# Minibinder variants against a Salinivibrio DUF1499 domain-containing protein

Target sequence: MGKNLLGLIVLFTLFGCSKGGPMAKQPPVTACGDSPNCVSTEDTRATFQLAPLPLANTDVALATIVEKIASMPGAQVVAAQENYAHLRFTTRVLRFVDDVEVSLSDNQLALRSASRIGYYDFGANRRRADAIRRTLVEAKLVRPSGDH

Starting binder, 70 residues: MSEYEKAMREIKYAYKFFEENAEELGMTKEEVRSSFKILRERVEKAPALSREEKEEIKEVIEEYLRELSQ

Backbone model:
């Protein structure tokens, strides 16, 4: 039994414990952490809060929403499940990575957008969330905010 | 818009965002300085920018870092 085989077994055991990886088993979209580089529909603090994203109707599927978000510049689907998806946005020149998480709850789209590094995002995640909202409203997947 | 112009605009927007939002968001000069040091590193490593373009953008970042040290 070679040294490389034993090392591989140990690595598989350690990495095998990652079956509960965050993306595959994460709960629904949550509030932000403490760094001001995040916005979420699930947060109530003014710095982090996003207005609700009500679905245009009860027939809107998460997969359709994800497909539309994935068409935006810099977007890549990282994981998609029946009621949860994780997309990654990479900025073009400076290559910052922001994570977007979405899920459906109570005829609304829960959305969280957060930076991976740094403390301040200088408004980048709020601007991304606003762009996502506009894209989904234009696609008639989410109701306009003035619809009330 | 060139890659240089996009990067320069992003850097200047970040400083303007600090100026406009510092009080409301409780942004400290020390924390913002740390963020601009990260931006400087990313500019240095940006493959889409020429050496001269990197130096020009870094000069603007250095100006902001000096302002943030006062």
């Amino acid at each position: 039994m070679g040294k490389n085989l034993l090392g591989l077994i140990v690595l598989f055991t350690l990495f095998g414990c990652s079956k509960g990886g965050p993306m595959a088993k994460q709960p629904p979209v949550t509030a932000c952490g403490d760094s001001p580089n995040c916005v979420s529909t699930e947060d109530t603090r003014a710095t982090f809060q996003l207005a609700p994203l009500p679905l245009a109707n009860t027939d809107v599927a998460l997969a359709t929403i994800v497909e539309k978000i994935a068409s935006m510049p810099g977007a890549q689907v990282v994981a998609a499940q029946e009621n949860y998806a994780h997309l990654r946005f990479t900025t073009r020149v400076l290559r910052f990575v922001d994570d977007v998480e979405v899920s459906l709850s109570d005829n609304q789209l829960a959305l969280r957008s957060a930076s991976r590094i740094g403390y301040y995002d200088f408004g980048a995640n709020r601007r991304r969330a606003d762009a996502i909202r506009r894209t989904l409203v234009e696609a008639k997947l989410v109701r306009p905010s003035g619809d009330h | 818009m060139s890659e240089y112009e996009k990067a320069m605009r992003e850097i200047k927007y970040a400083y303007k965002f600090f100026e406009e939002n510092a009080e409301e968001l409780g942004m400290t000069k020390e924390e913002v300085r740390s963020s601009f040091k990260i931006l400087r590193e990313r500019v240095e490593k940006a493959p889409a920018l020429s050496r001269e373009e990197k130096e020009e953008i870094k000069e603007v970042i250095e100006e902001y870092l000096r302002e943030l040290s006062q």

The site on this DUF1499 protein has two main patches. Target Arg92, Val93, Leu94, Arg95 and Phe96 run from a loop into a strand, while a second loop presents Tyr119, Tyr120, Phe122 and Gly123. Target Thr47 and Arg127 lie in helices nearby. The binder meets this surface mostly through helices 1 and 2. All structures and binding outcomes here come from computation, and none has been measured.

Step 1. The swap is Phe17Met in binder helix 1, where the phenylalanine rests against target Phe122 and Gly123. Against the target, it makes for a better predicted binder and becomes the running best. Met17 keeps the Phe122 contact and adds a backbone hydrogen bond to target Tyr120, although binder Glu31 loses its hold on that tyrosine. A flexible side chain may let the helix settle more comfortably against the loop.

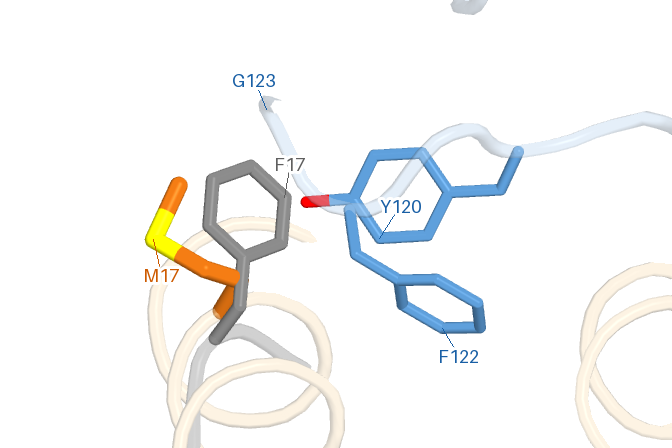
Phe17Met beside target Tyr120, Phe122 and Gly123, with the old side chain gray, the new one orange and target residues blue. Dashes in these pictures mark polar contacts in a single prediction; the text follows the consensus of the predictions, so the two can differ.

Step 2. Arg42Val replaces a helix 2 arginine that lies against target Leu94 and Phe96 and hydrogen bonds to the Arg95 backbone. Next to the running best, the variant is predicted to bind far worse, and it is dropped. It cannot be placed reliably on the target, plausibly because valine has neither the reach nor the side-chain hydrogen bond donors of arginine.

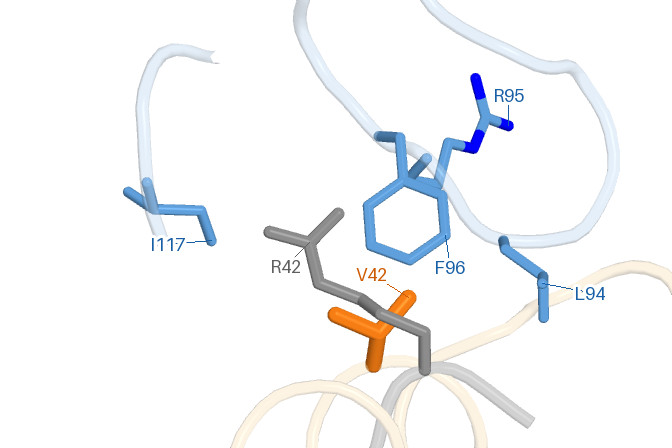
Arg42Val with target Leu94, Arg95, Phe96 and Ile117.

Step 3. Met17Lys comes together with Ser35Ile in helix 2. Both old residues touch target Phe122 and form hydrogen bonds with Tyr120. Predicted affinity decreases relative to the running best, and neither swap is kept. The new side chains still reach Phe122, but the Tyr120 bonds are gone. That loss may outweigh added packing on target Leu94 and Arg95, though the effects of the swaps cannot be separated.

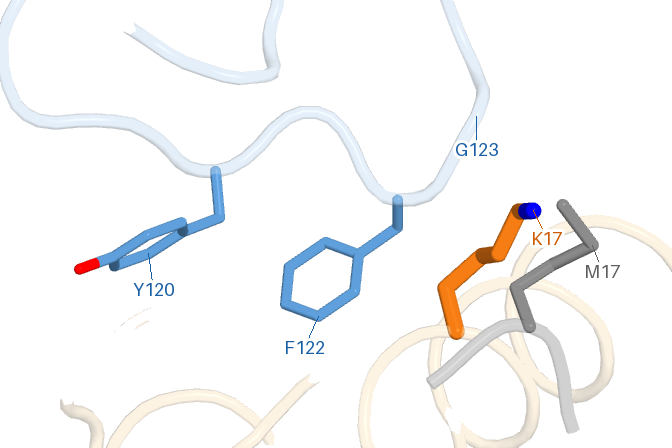
Met17Lys with target Tyr120, Phe122 and Gly123.

Step 4. Asn21Trp changes a helix 1 residue that only grazes target Tyr120. It makes for a far worse binder in the prediction and is set aside. No dependable bound structure emerges, so crowding of the target loop by the large indole ring is only a possible explanation.

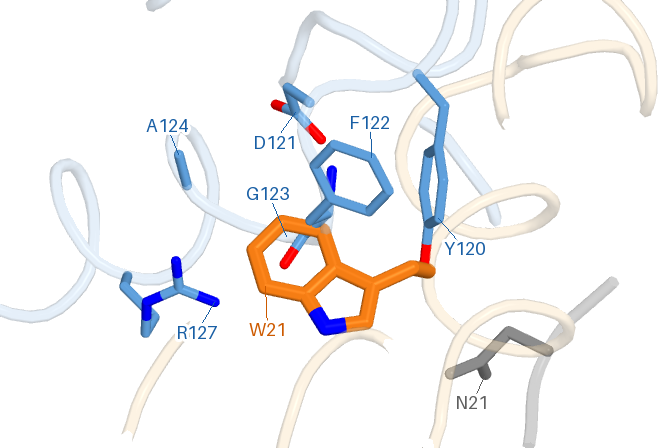
Asn21Trp, laid onto the earlier design's pose, with target Tyr120 through Ala124 and Arg127.

Step 5. Met17Phe and Asn21Ile are paired in helix 1, where the methionine contacts target Tyr120 and Phe122 and the asparagine brushes Tyr120. This variant is expected to bind far worse than the running best, which stays in place. Its position on the target is uncertain. Restoring phenylalanine presumably gives up the gain of step 1, but the share due to isoleucine is unknown.

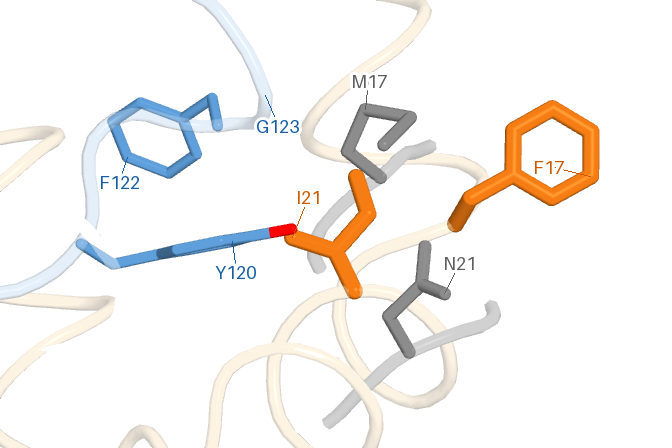
Met17Phe and Asn21Ile, overlaid on the earlier design's pose, with target Tyr120, Phe122 and Gly123.

Step 6. Ser35Phe replaces the binder serine that hydrogen bonds to the backbone of target Tyr120 and sits against Phe122. Computed affinity falls below that of the running best, and the swap is dropped. The model settles on no clear binding arrangement. Phenylalanine lacks the hydroxyl for that bond and may be too large so close to the loop.

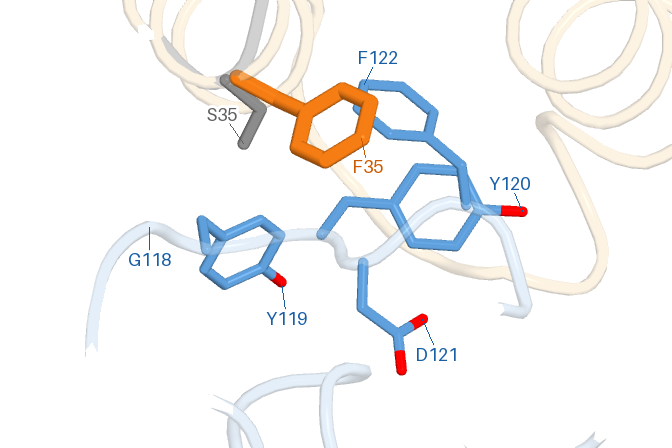
Ser35Phe, superimposed on the earlier design's pose, with target Gly118 through Phe122.

Step 7. Glu3Asp shortens an acidic residue near the start of helix 1, which forms a salt bridge with target Arg92 and packs against Arg92 and Val93. The swap makes for a far better predicted binder and joins Met17 in the running best. Asp3 keeps the salt bridge and the Val93 contact. A shorter chain may lose less freedom on pairing, but the contacts do not explain so large a gain.

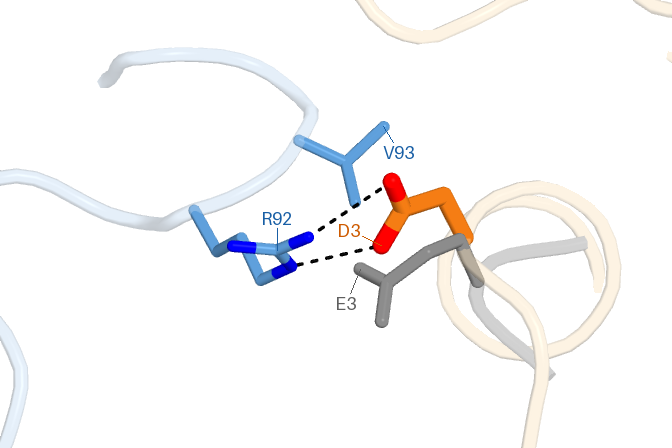
Glu3Asp with target Arg92 and Val93.

Step 8. Ser35Met puts a long, flexible side chain where the serine touches target Phe122 and bonds to the Tyr120 backbone. Next to the running best, the variant is modelled to bind far worse and is not kept. Met35 spreads over target Gly118, Tyr119, Tyr120 and Phe122, but binder positions 35 and 17 both lose their hydrogen bonds to Tyr120. Extra packing seems a poor substitute for a small polar group here.

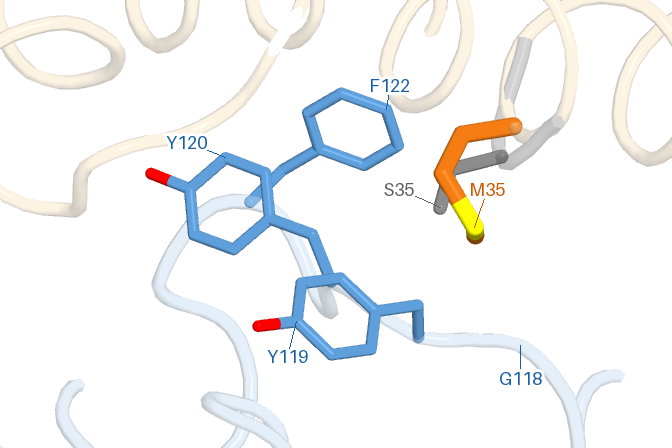
Ser35Met with target Gly118, Tyr119, Tyr120 and Phe122.

Step 9. Asn21Tyr replaces the asparagine at the fringe of target Tyr120. Predicted affinity drops sharply, and the running best is unchanged. Tyr21 also makes only glancing contact, while binder Ser35 loses its bond to the Tyr120 backbone and binder Ala46 leaves target Val93. The ring may shift the binder without adding useful contact of its own.

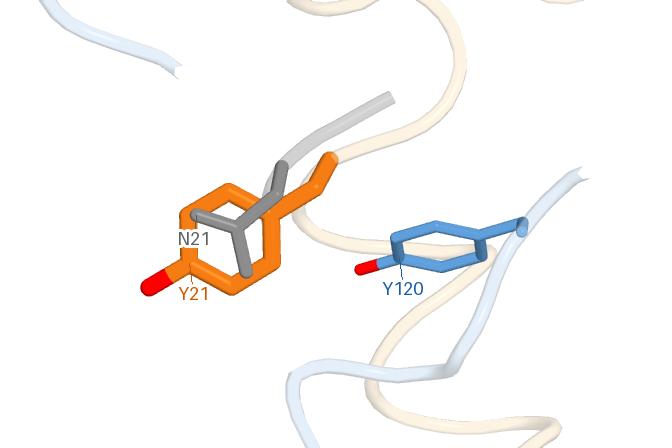
Asn21Tyr with target Tyr120.

Step 10. Ile11Arg changes a helix 1 residue in marginal contact with target Leu94. It makes for a far worse computed binder and is discarded. There is no trustworthy model of the complex. The isoleucine may help pack the binder's own helices, a job poorly suited to a charged side chain.

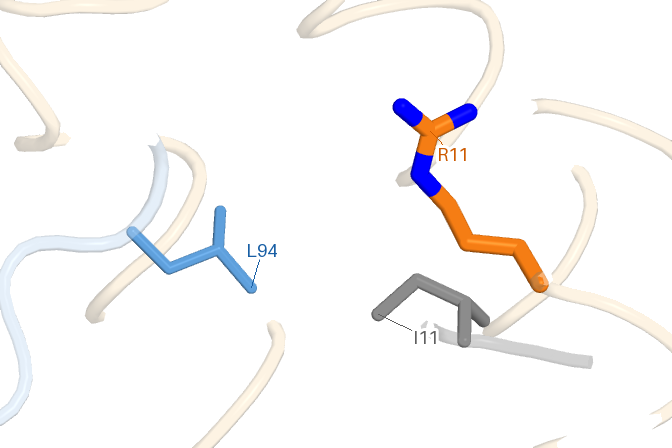
Ile11Arg, laid onto the earlier design's pose, with target Leu94.

Step 11. Glu10Leu removes a helix 1 charge that lies just within reach of target Leu94 and Phe96. The variant is predicted to bind worse than the running best, so Glu10 stays. Leu10 only skims target Leu94 and Arg127. Binder Met17 loses its Tyr120 bond and Phe122 packing, and binder Leu25 parts from target Thr47, which suggests that the helix sits differently.

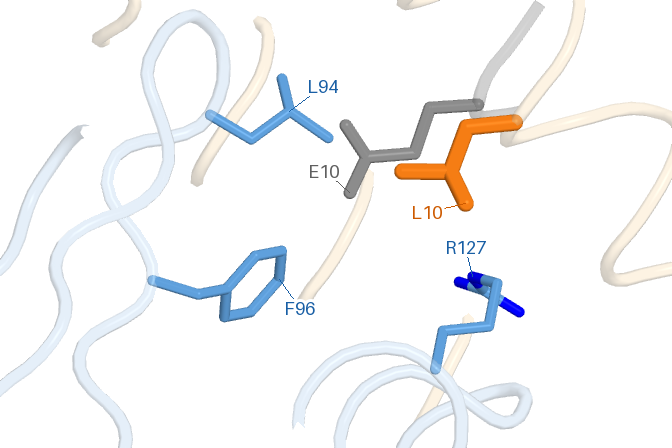
Glu10Leu with target Leu94, Phe96 and Arg127.

Step 12. Leu39Phe and Val43Met are combined in helix 2. The leucine spans target Phe96 and Phe122, while the valine hardly reaches Leu94. Modelled affinity is far below that of the running best, and both swaps are dropped. The new residues have the same partners as the old, but elsewhere the Met17 bond to target Tyr120 is lost, along with packing on Thr47 and Tyr119. Added bulk at either position may disturb the spacing of the helices.

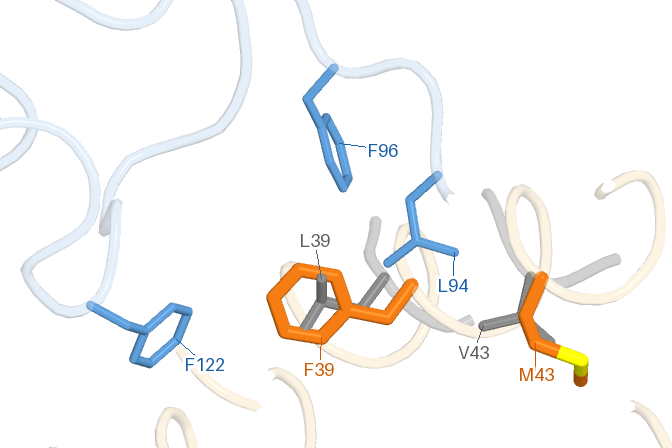
Leu39Phe and Val43Met with target Leu94, Phe96 and Phe122.

Step 13. Asn21Met places an unbranched, nonpolar side chain where asparagine lightly touches target Tyr120. It makes for a far worse predicted binder and is not carried forward. Met21 remains peripheral, while binder Met17 and Arg42 lose their hydrogen bonds to target Tyr120 and Leu94, respectively. Taken with the earlier swaps here, this suggests that a compact polar residue supports the interface indirectly.

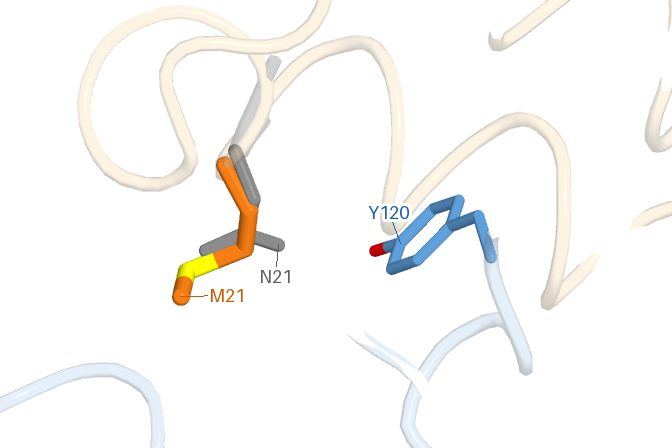
Asn21Met with target Tyr120.

Step 14. Arg42Val is now made in the design carrying Asp3, where the arginine bonds to the backbone of target Leu94 and Arg95 and lies across Leu94 and Phe96. Next to the running best, it is expected to bind far worse, and Arg42 is retained. Valine preserves the packing at this position but not the bonds, and binder Met17, Ile38 and Ala46 also lose contacts. The arginine's polar tip probably helps hold the binder in register.

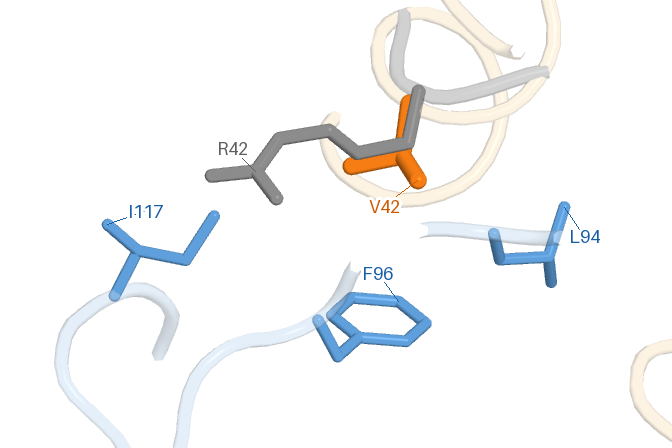
Arg42Val, with the old binder laid onto the new pose, beside target Leu94, Phe96 and Ile117.

Step 15. Phe36Val replaces a helix 2 ring that leans on target Phe122. Predicted affinity decreases greatly relative to the running best, and the swap is set aside. Val36 has no lasting contact with the target, and binder Arg42 loses its bond to the target Leu94 backbone. Valine is probably too short to fill the space beside Phe122.

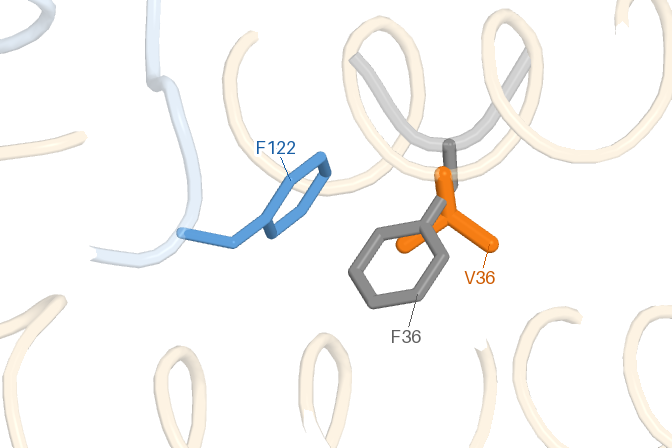
Phe36Val with target Phe122.

Step 16. Tyr13Arg and Leu25Tyr are made together in helix 1. The old tyrosine rests on target Arg127, and the leucine on Thr47 and Tyr120. The pair makes for a better predicted binder, and both swaps are kept. Tyr25 retains the leucine's contacts and extends to target Pro36, while Arg13 packs against Arg127 despite their like charges. The wider packing may outweigh some repulsion, but neither swap is tested alone.

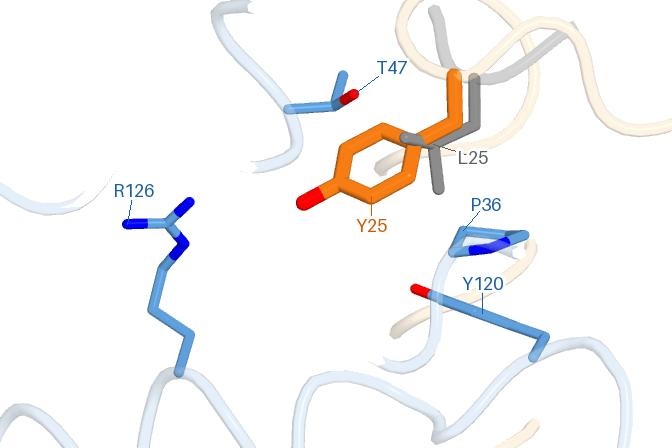
Leu25Tyr with target Pro36, Thr47, Tyr120 and Arg126.

The best design overall carries Glu3Asp, Tyr13Arg, Phe17Met and Leu25Tyr. It is predicted to bind far better than the start, and its interface is modelled with confidence.

Final sequence: MSDYEKAMREIKRAYKMFEENAEEYGMTKEEVRSSFKILRERVEKAPALSREEKEEIKEVIEEYLRELSQ

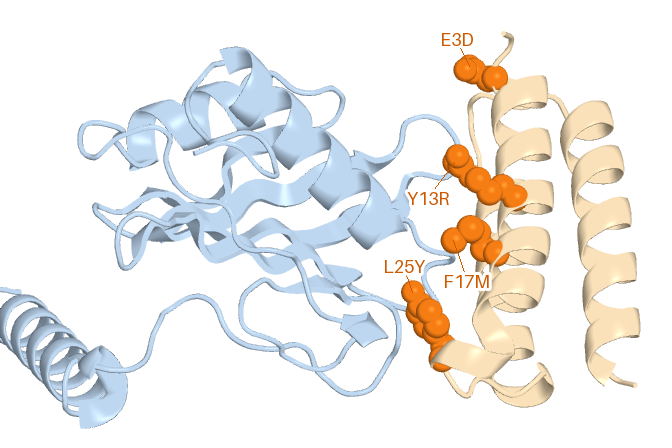
The whole final complex, with the target pale blue, the binder pale orange and side chains that differ from the start as orange spheres.

Along the target stretch from Arg92 to Phe96, the predictions favor a short acid at binder position 3 to pair with Arg92, and an arginine at 42 to bond with the target backbone. Around target Tyr120 and Phe122, they favor a flexible methionine at binder position 17, a small hydroxyl side chain at 35 and an aromatic ring at 36, with Leu39 bridging the two patches. Binder Arg13 and Tyr25 are favored as a pair.

The predictions disfavor larger or more hydrophobic replacements for binder Asn21 and Ser35, valine at 36 or 42, and enlarging 39 and 43 together. They also prefer Glu10 to leucine and Ile11 to arginine, although both make little contact with the target. Across the series, they generally favor preserving the hydrogen bonds to target Tyr120, Leu94 and Arg95 over gaining nonpolar contact at their expense.